# A nanobody against a helix and strand of a nucleotidyltransferase domain

The edge of a β-strand offers backbone groups that demand precisely placed hydrogen-bond partners, while a helix beside it presents a mixture of nonpolar and charged side chains. A binder must accommodate both at once. This was the problem posed by a nucleotidyltransferase domain-containing protein from Chloroflexota, and the binder was a 124-residue nanobody. All structures and binding effects described here were computed, not measured.

Target sequence: MSAAQKQGVSADTLNKIVEKLVALASPSKIILFGSNARGEATPRSDLDILVIERELTTQHAEALRLGRALRHFMLPIDLVVVSETQFNRYRQVPGTVYYNSQKEGRVLYAQ

Starting nanobody: QVQLQESGGGLVQPGGSLRLSCAASGRTDSEGIMGWFRQAPGKGREFVASINWDGDETDYTDSVKGRFTISRDNAKNTMYLQMNNLKPEDTATYYCARSALGLLTRKESVYNHWGQGTQVTVSS

Here is the predicted structure of the unmutated complex.
Amino acid sequence: MSAAQKQGVSADTLNKIVEKLVALASPSKIILFGSNARGEATPRSDLDILVIERELTTQHAEALRLGRALRHFMLPIDLVVVSETQFNRYRQVPGTVYYNSQKEGRVLYAQ
Amino acid sequence: QVQLQESGGGLVQPGGSLRLSCAASGRTDSEGIMGWFRQAPGKGREFVASINWDGDETDYTDSVKGRFTISRDNAKNTMYLQMNNLKPEDTATYYCARSALGLLTRKESVYNHWGQGTQVTVSS
């Protein structure tokens, strides 16, 4: 186990988070982005997760629902929840989180 | 969803080589991990190797490390297991499997799509 791995969230913990998200939202894809995806995370870094759902009515309410369900992990998780339509619309637009997550992200789940 | 079909199994002498293929069909644009498991007669199914979508991370059970190489060709929707220096204890039915997870794992229960299996027999 490397020193860098001791500072980041373990793959096992990430998979448990993913399993919870899959149970609650049936997403089509989940992507880790930000410093954790780049291997630059510190223990204080947010765990930035993009959740892509086939259909999404209210983005803000869904993010709150999922965020509350993940509180027991006791990690600083930052969820961005989008529809497939919105992700596909903006994934080619530089400067968006969708573009950056596609370019630098690490796929955690792909149905 | 996705269907998996193994091929390339057979009878080989100790020290020989085989290459197993796992062709994926159906919805093949999914970026999940894939793996190989094997089951000898009368035994449980055990992890052999796994590979992520990009092909840049691999994992192997200790008994095959250095002898087996997992790879994938996403343009052909095919995963491979190159098996060299085969031993009688490698005799088993080999299964390819896929998980929607993106991070490698040896846990059989998280692989949700399976092929039918292909027989590998190592005998003199």

Numbering is sequential along each chain and follows no antibody scheme. In the starting model, the nanobody's CDR3 paired with the target's terminal strand through backbone hydrogen bonds, A100 to target A110 and G102 to target L108. The neighboring L101 and L103 reached the target's helix, while CDR1 and CDR2 added polar contacts. Each step mutated the best design so far, called the current lead.

## Step 1: T105→Y

The CDR3 mutation T105→Y was predicted to be harmful. The threonine had made no steady contact with the target, and the tyrosine variant could not be placed with confidence, so contacts offered no explanation. The starting design remained the current lead.

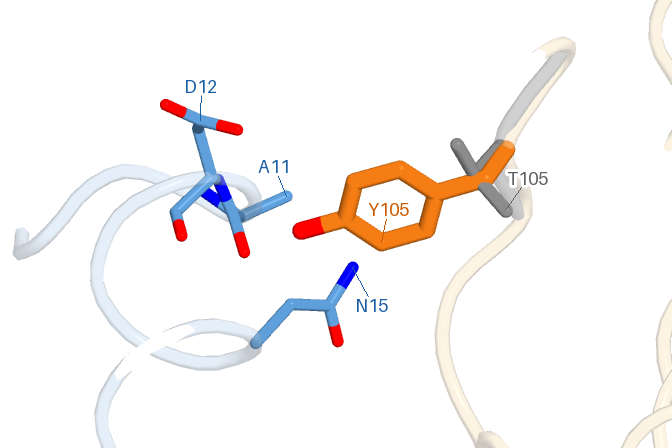
T105→Y overlaid on the earlier pose near target A11, D12 and N15, with the old side chain gray, the new one orange and target residues blue. Only one of the repeated predictions is pictured each time, with dashes for its possible hydrogen bonds; a bond that most other predictions lack is treated as absent in the text.

## Step 2: S30→N and L101→F

Together, S30→N in CDR1 and L101→F in CDR3 gave a better predicted binder. Leucine had touched only target V18, whereas the phenyl ring lay against N15, V18 and E19 on the helix and Y109 on the strand. Nanobody K107 also gained a salt bridge to target E19.

At position 30, serine's hydrogen bonds to the backbone of target A110 and Q111 disappeared, and asparagine made no lasting contact. The ring's wider coverage was a plausible source of the gain, but neither mutation was tested alone. Both entered the current lead.

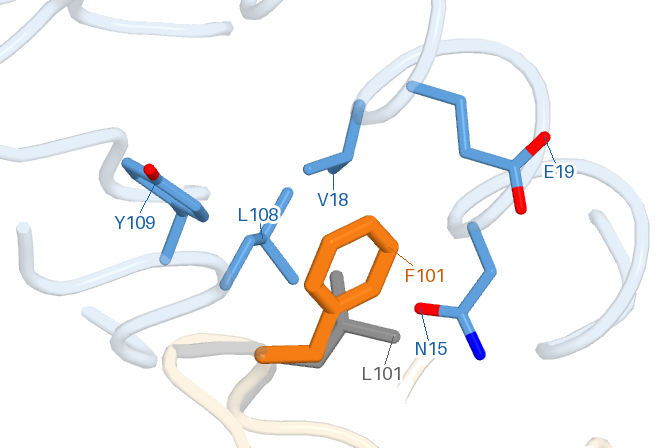
L101→F beside target N15, V18, E19, L108 and Y109.

## Step 3: E31→T and F101→W

The variant with E31→T in CDR1 and F101→W came out far behind in the prediction. It had no reliable binding position. The larger indole may not have fitted where phenylalanine spanned helix and strand, but the replacement of E31, which had rested against target V107, could equally have been responsible.

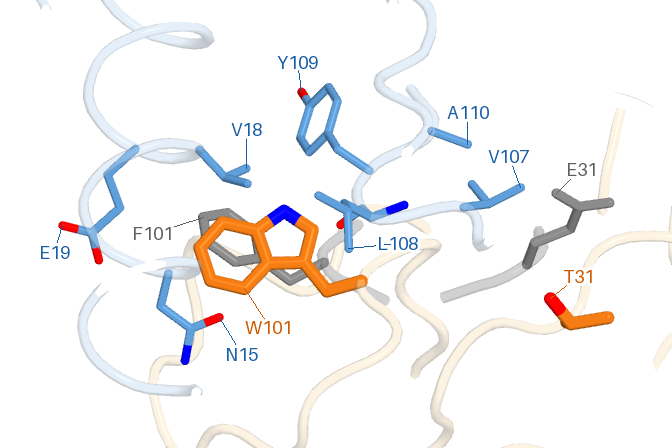
F101→W and E31→T with target N15, V18, E19 and V107 to A110.

## Step 4: E31→V

On its own, E31→V was computed to be strongly unfavorable. Valine might seem a natural partner for target V107, yet the model settled on no convincing complex. Like threonine, valine branches at the β-carbon, which may have suited this loop poorly.

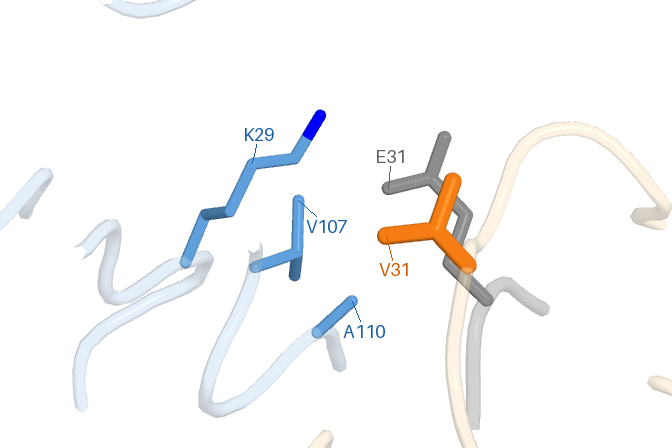
E31→V near target K29, V107 and A110.

## Step 5: R27→Q and R98→Y

Combining R27→Q in CDR1 with R98→Y in CDR3 produced a much poorer predicted binder. The arginines had only grazed target Q111 and A110, respectively, so their contacts did not explain why the binding position became uncertain. Either may have supported loop shape or charge balance.

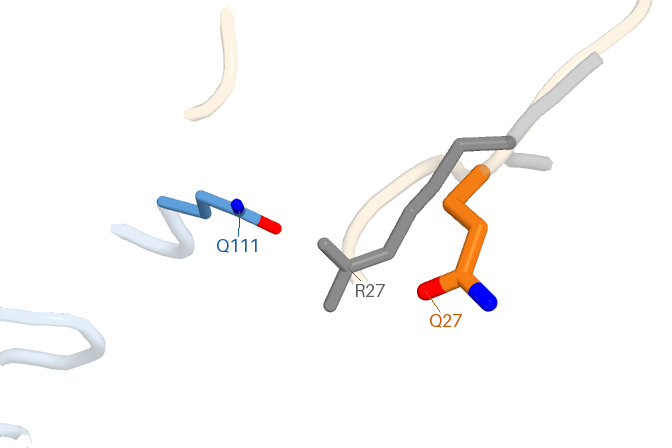
R27→Q overlaid on the earlier pose near target Q111.

## Step 6: L103→Y

L103→Y was predicted to be very harmful. Leucine had nestled among target A11 and L14 on the helix and R106 and L108 on the strand. No dependable complex emerged with tyrosine, whose rigid ring and hydroxyl were probably ill suited to this largely nonpolar recess.

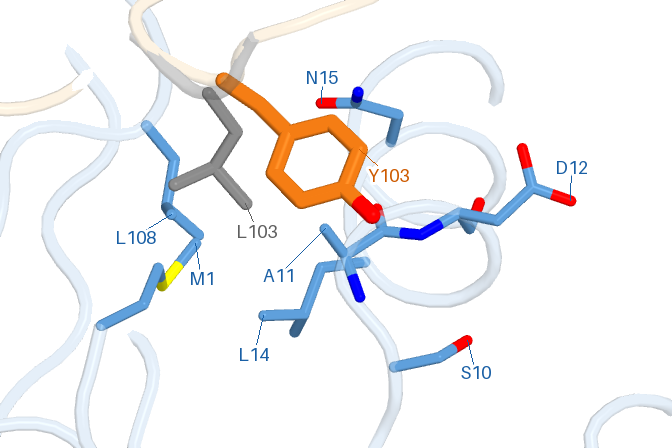
L103→Y overlaid on the earlier pose near target A11, L14, N15 and L108.

## Step 7: E57→I

In CDR2, E57→I was computed to be highly unfavorable. The glutamate had formed a salt bridge with target R106, and had both touched target M1 and hydrogen-bonded to its backbone. An isoleucine side chain can supply neither polar interaction, a likely reason that the variant found no secure placement.

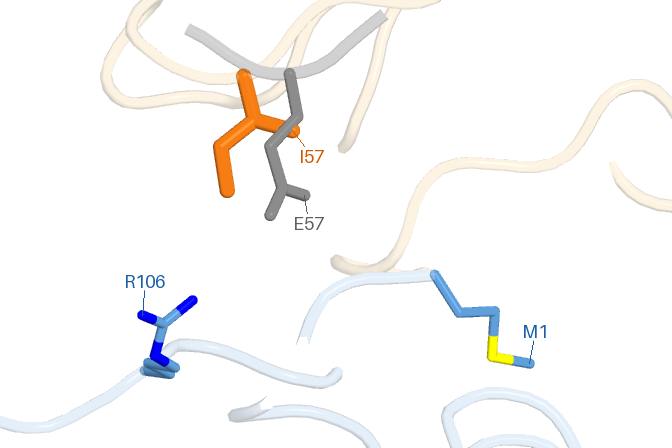
E57→I beside target M1 and R106.

## Step 8: L103→W

With L103→W, the design fell far behind in the prediction. Its position on the target was unresolved. Tryptophan is hydrophobic, but it was probably too large for the space leucine had occupied between target L14 and L108.

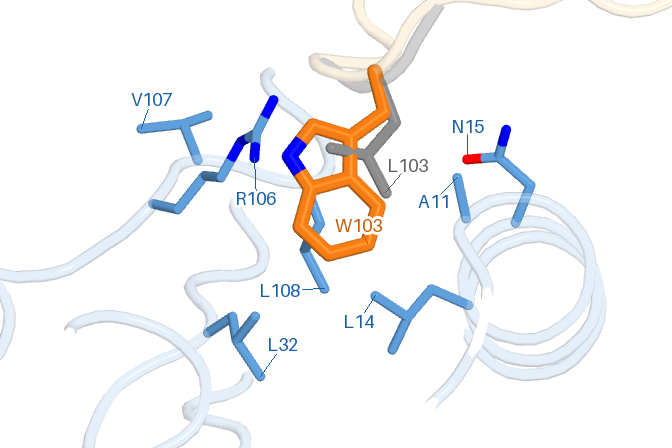
L103→W overlaid on the earlier pose near target A11, L14, R106 and L108.

## Step 9: E31→D and L103→F

The pair E31→D and L103→F also made a far poorer predicted binder, again without a trustworthy complex. Aspartate kept the charge but shortened the side chain that had touched target V107, while phenylalanine put another ring in leucine's place. The result agreed with the other aromatic substitutions at 103, although the two effects could not be separated.

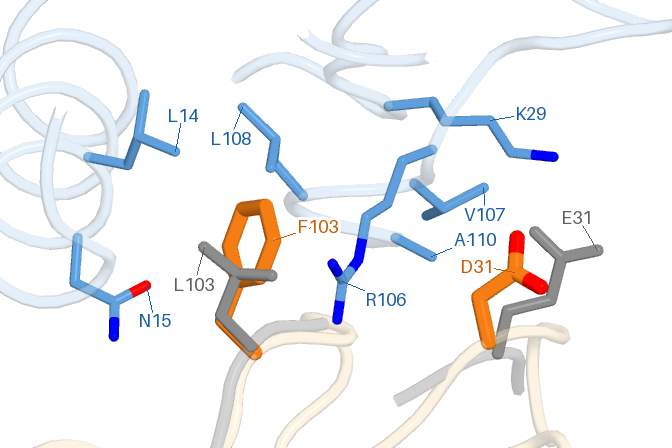
L103→F and E31→D overlaid on the earlier pose near target L14, K29, V107 and L108.

## Step 10: A100→V

A100→V in CDR3 was predicted to be severely harmful. Alanine had lain against target Y109 while its backbone bonded to target A110. The valine variant could not be positioned reliably, suggesting that branching so near the main chain disturbed this close approach.

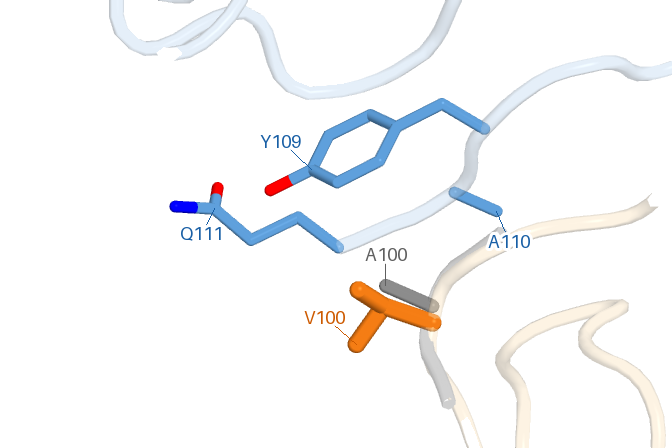
A100→V beside target Y109, A110 and Q111.

## Step 11: G102→V and L103→E

G102→V with L103→E was computed to be very unfavorable, and no credible binding arrangement remained. Valine added bulk where glycine had paired with the backbone of target L108, and glutamate brought charge into leucine's nonpolar surroundings. Either could have done the damage.

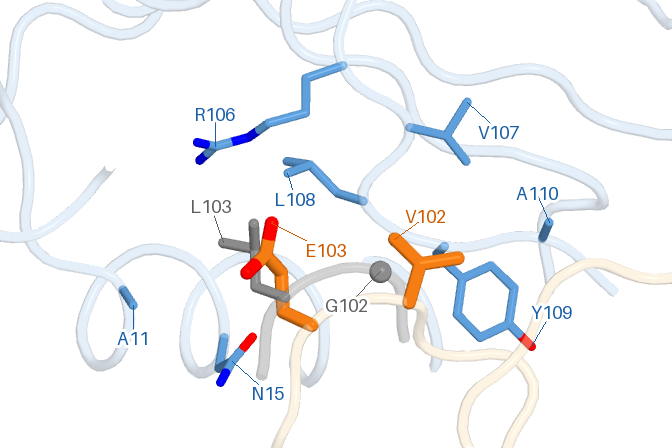
G102→V and L103→E with target A11, N15 and R106 to A110.

## Step 12: A100→I

The A100→I variant finished far behind in the prediction. As with valine, no confident complex replaced the one in which alanine met target Y109 and A110. Both residues are hydrophobic and β-branched, and either property might have been the obstacle.

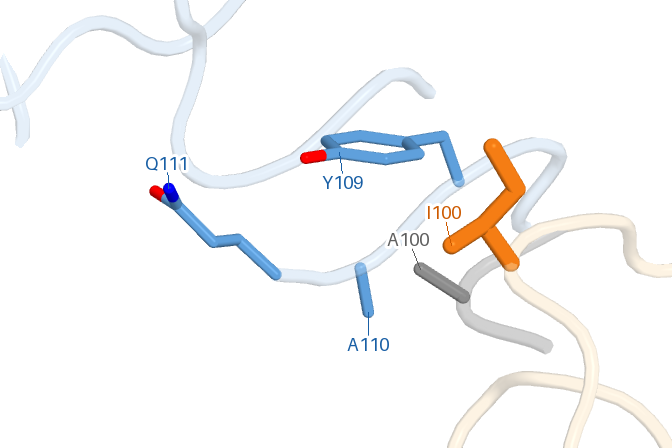
A100→I beside target Y109, A110 and Q111.

## Step 13: A100→N

A100→N was predicted to be very helpful and was carried into the current lead. Asparagine preserved the backbone bond to target A110 and the contact with Y109, and now packed against A110 as well. Nanobody N30 also came to rest on target A110 and hydrogen-bonded to its backbone, while nanobody E31 lost its packing against target V107.

Position 100 therefore had room for more than alanine. A polar side chain, unbranched at the β-carbon, apparently fitted the strand's end and may have helped CDR1 settle beside it.

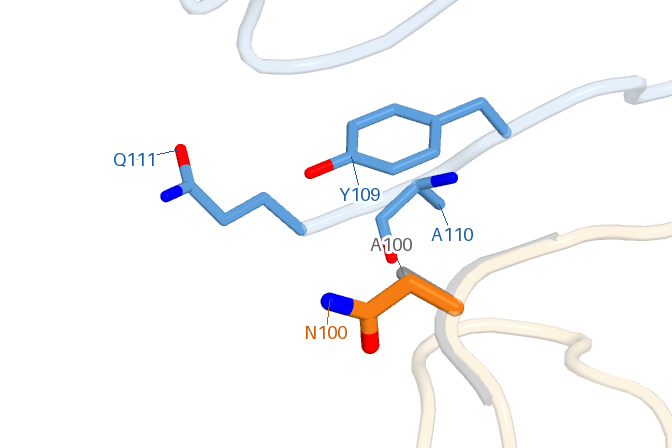
A100→N beside target Y109, A110 and Q111.

## Step 14: L103→N

L103→N yielded a poorer predicted binder than the new lead. Leucine's packing against target A11, L14, R106 and L108 gave way to a hydrogen bond from the residue's backbone to target N15. Asparagine is close to leucine in size, so the loss suggested that nonpolar character mattered here as well as shape.

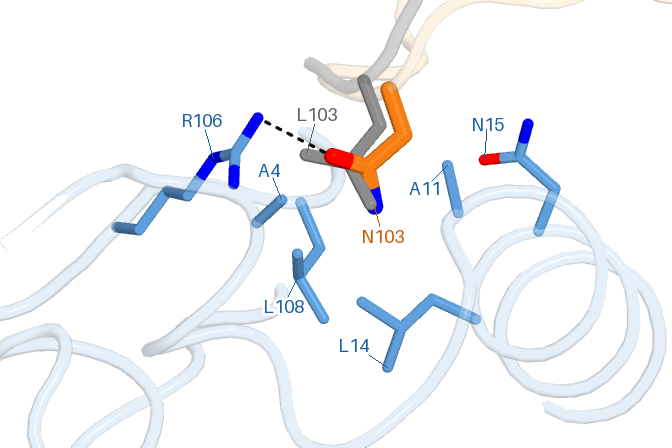
L103→N among target A11, L14, N15, R106 and L108.

## Step 15: T105→Y

Tried on the current lead, T105→Y came out far ahead in the prediction and was kept. Threonine had only brushed target N15. Tyrosine lay across N15 and E19 and hydrogen-bonded to E19, a fitting use of a ring with a polar tip on a polar helix face. Nanobody K107 and V110 also gained packing against target E19.

The same mutation had been predicted to be harmful in step 1. The intervening N30, N100 and F101 may have seated CDR3 so that tyrosine could lie along the helix, though their separate roles were unknown.

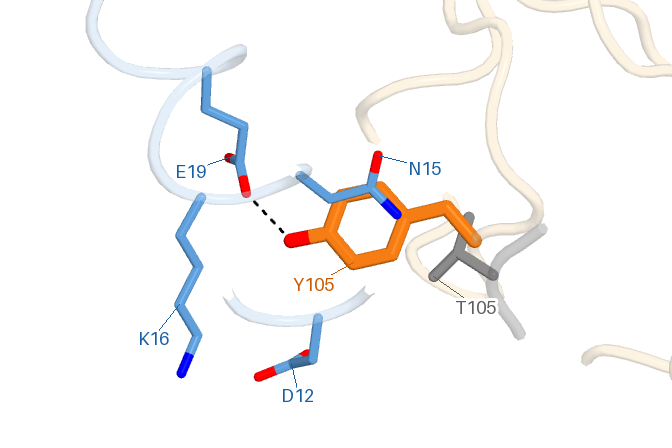
T105→Y beside target D12, N15, K16 and E19.

## Step 16: E31→F

E31→F was predicted to be harmless but brought no clear gain, so E31 stayed. Glutamate by now only skimmed target V107 and A110, whereas phenylalanine packed against both and against Y109. Nanobody N100 gained contact with target Q111, but N30 lost its hydrogen bond to target A110, and these changes may have canceled out. The contrast with valine could have reflected either side-chain shape or the changed lead.

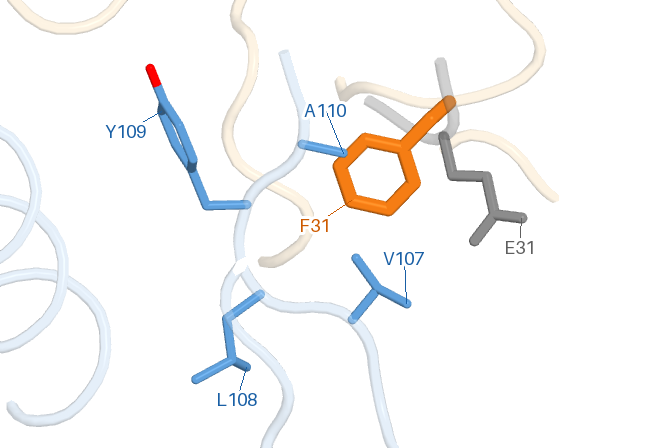
E31→F beside target V107 to A110.

## Step 17: G102→L and L103→E

G102→L combined with L103→E was computed to be unfavorable and was not kept. Leucine at 102 preserved the backbone bond to target L108 and added packing against V107, L108 and Y109, so strand pairing did not strictly require glycine. Glutamate at 103 formed a salt bridge with target R106 and still touched L108, but lost the helix contacts with A11 and L14. That loss may have outweighed the gains, although neither mutation was isolated.

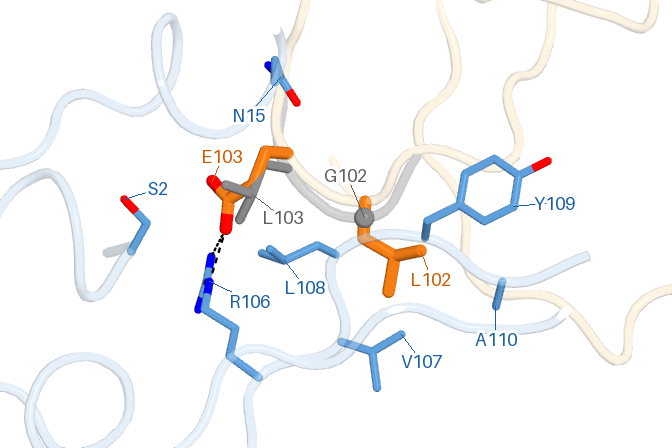
G102→L and L103→E with target N15 and R106 to A110.

## The final design and what the target wants

The best design was the one from step 15, carrying S30→N, A100→N, L101→F and T105→Y. It was a far better predicted binder than the starting nanobody, with a confidently modelled interface.

Final nanobody: QVQLQESGGGLVQPGGSLRLSCAASGRTDNEGIMGWFRQAPGKGREFVASINWDGDETDYTDSVKGRFTISRDNAKNTMYLQMNNLKPEDTATYYCARSNFGLLYRKESVYNHWGQGTQVTVSS

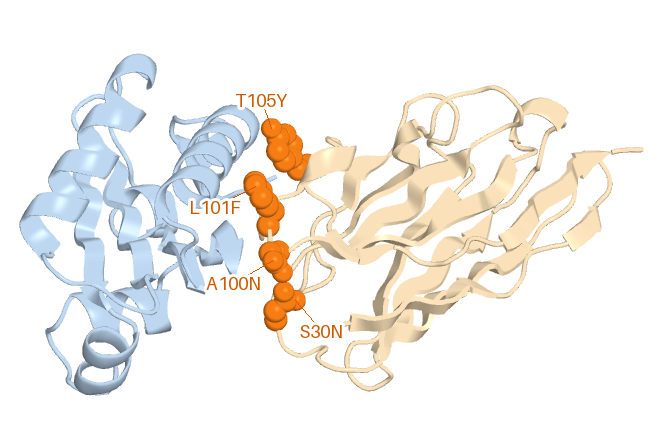
The final complex, with the target pale blue, the nanobody pale orange and side chains that differ from the start as orange spheres.

The predictions favored a CDR3 that paired with the target's strand through the backbones of positions 100 and 102 while covering the helix with side chains. Asparagine was preferred at 100, and glycine sufficed at 102. Phenylalanine at 101 spanned target V18 and Y109, and the compact, aliphatic leucine at 103 filled the recess by target L14 and L108. Once these were in place, tyrosine at 105 was favored, joining nanobody K107 and V110 around target E19. At the margins, nanobody E57 supplied a negative charge for target R106, and N30 a hydrogen bond to target A110.

The predictions argued against β-branched hydrophobic residues at 100, aromatic or polar replacements at 103, isoleucine at 57 and, at least in the earlier lead, valine at 31. They also counseled caution in replacing R27 and R98 together, despite their slight contact with the target.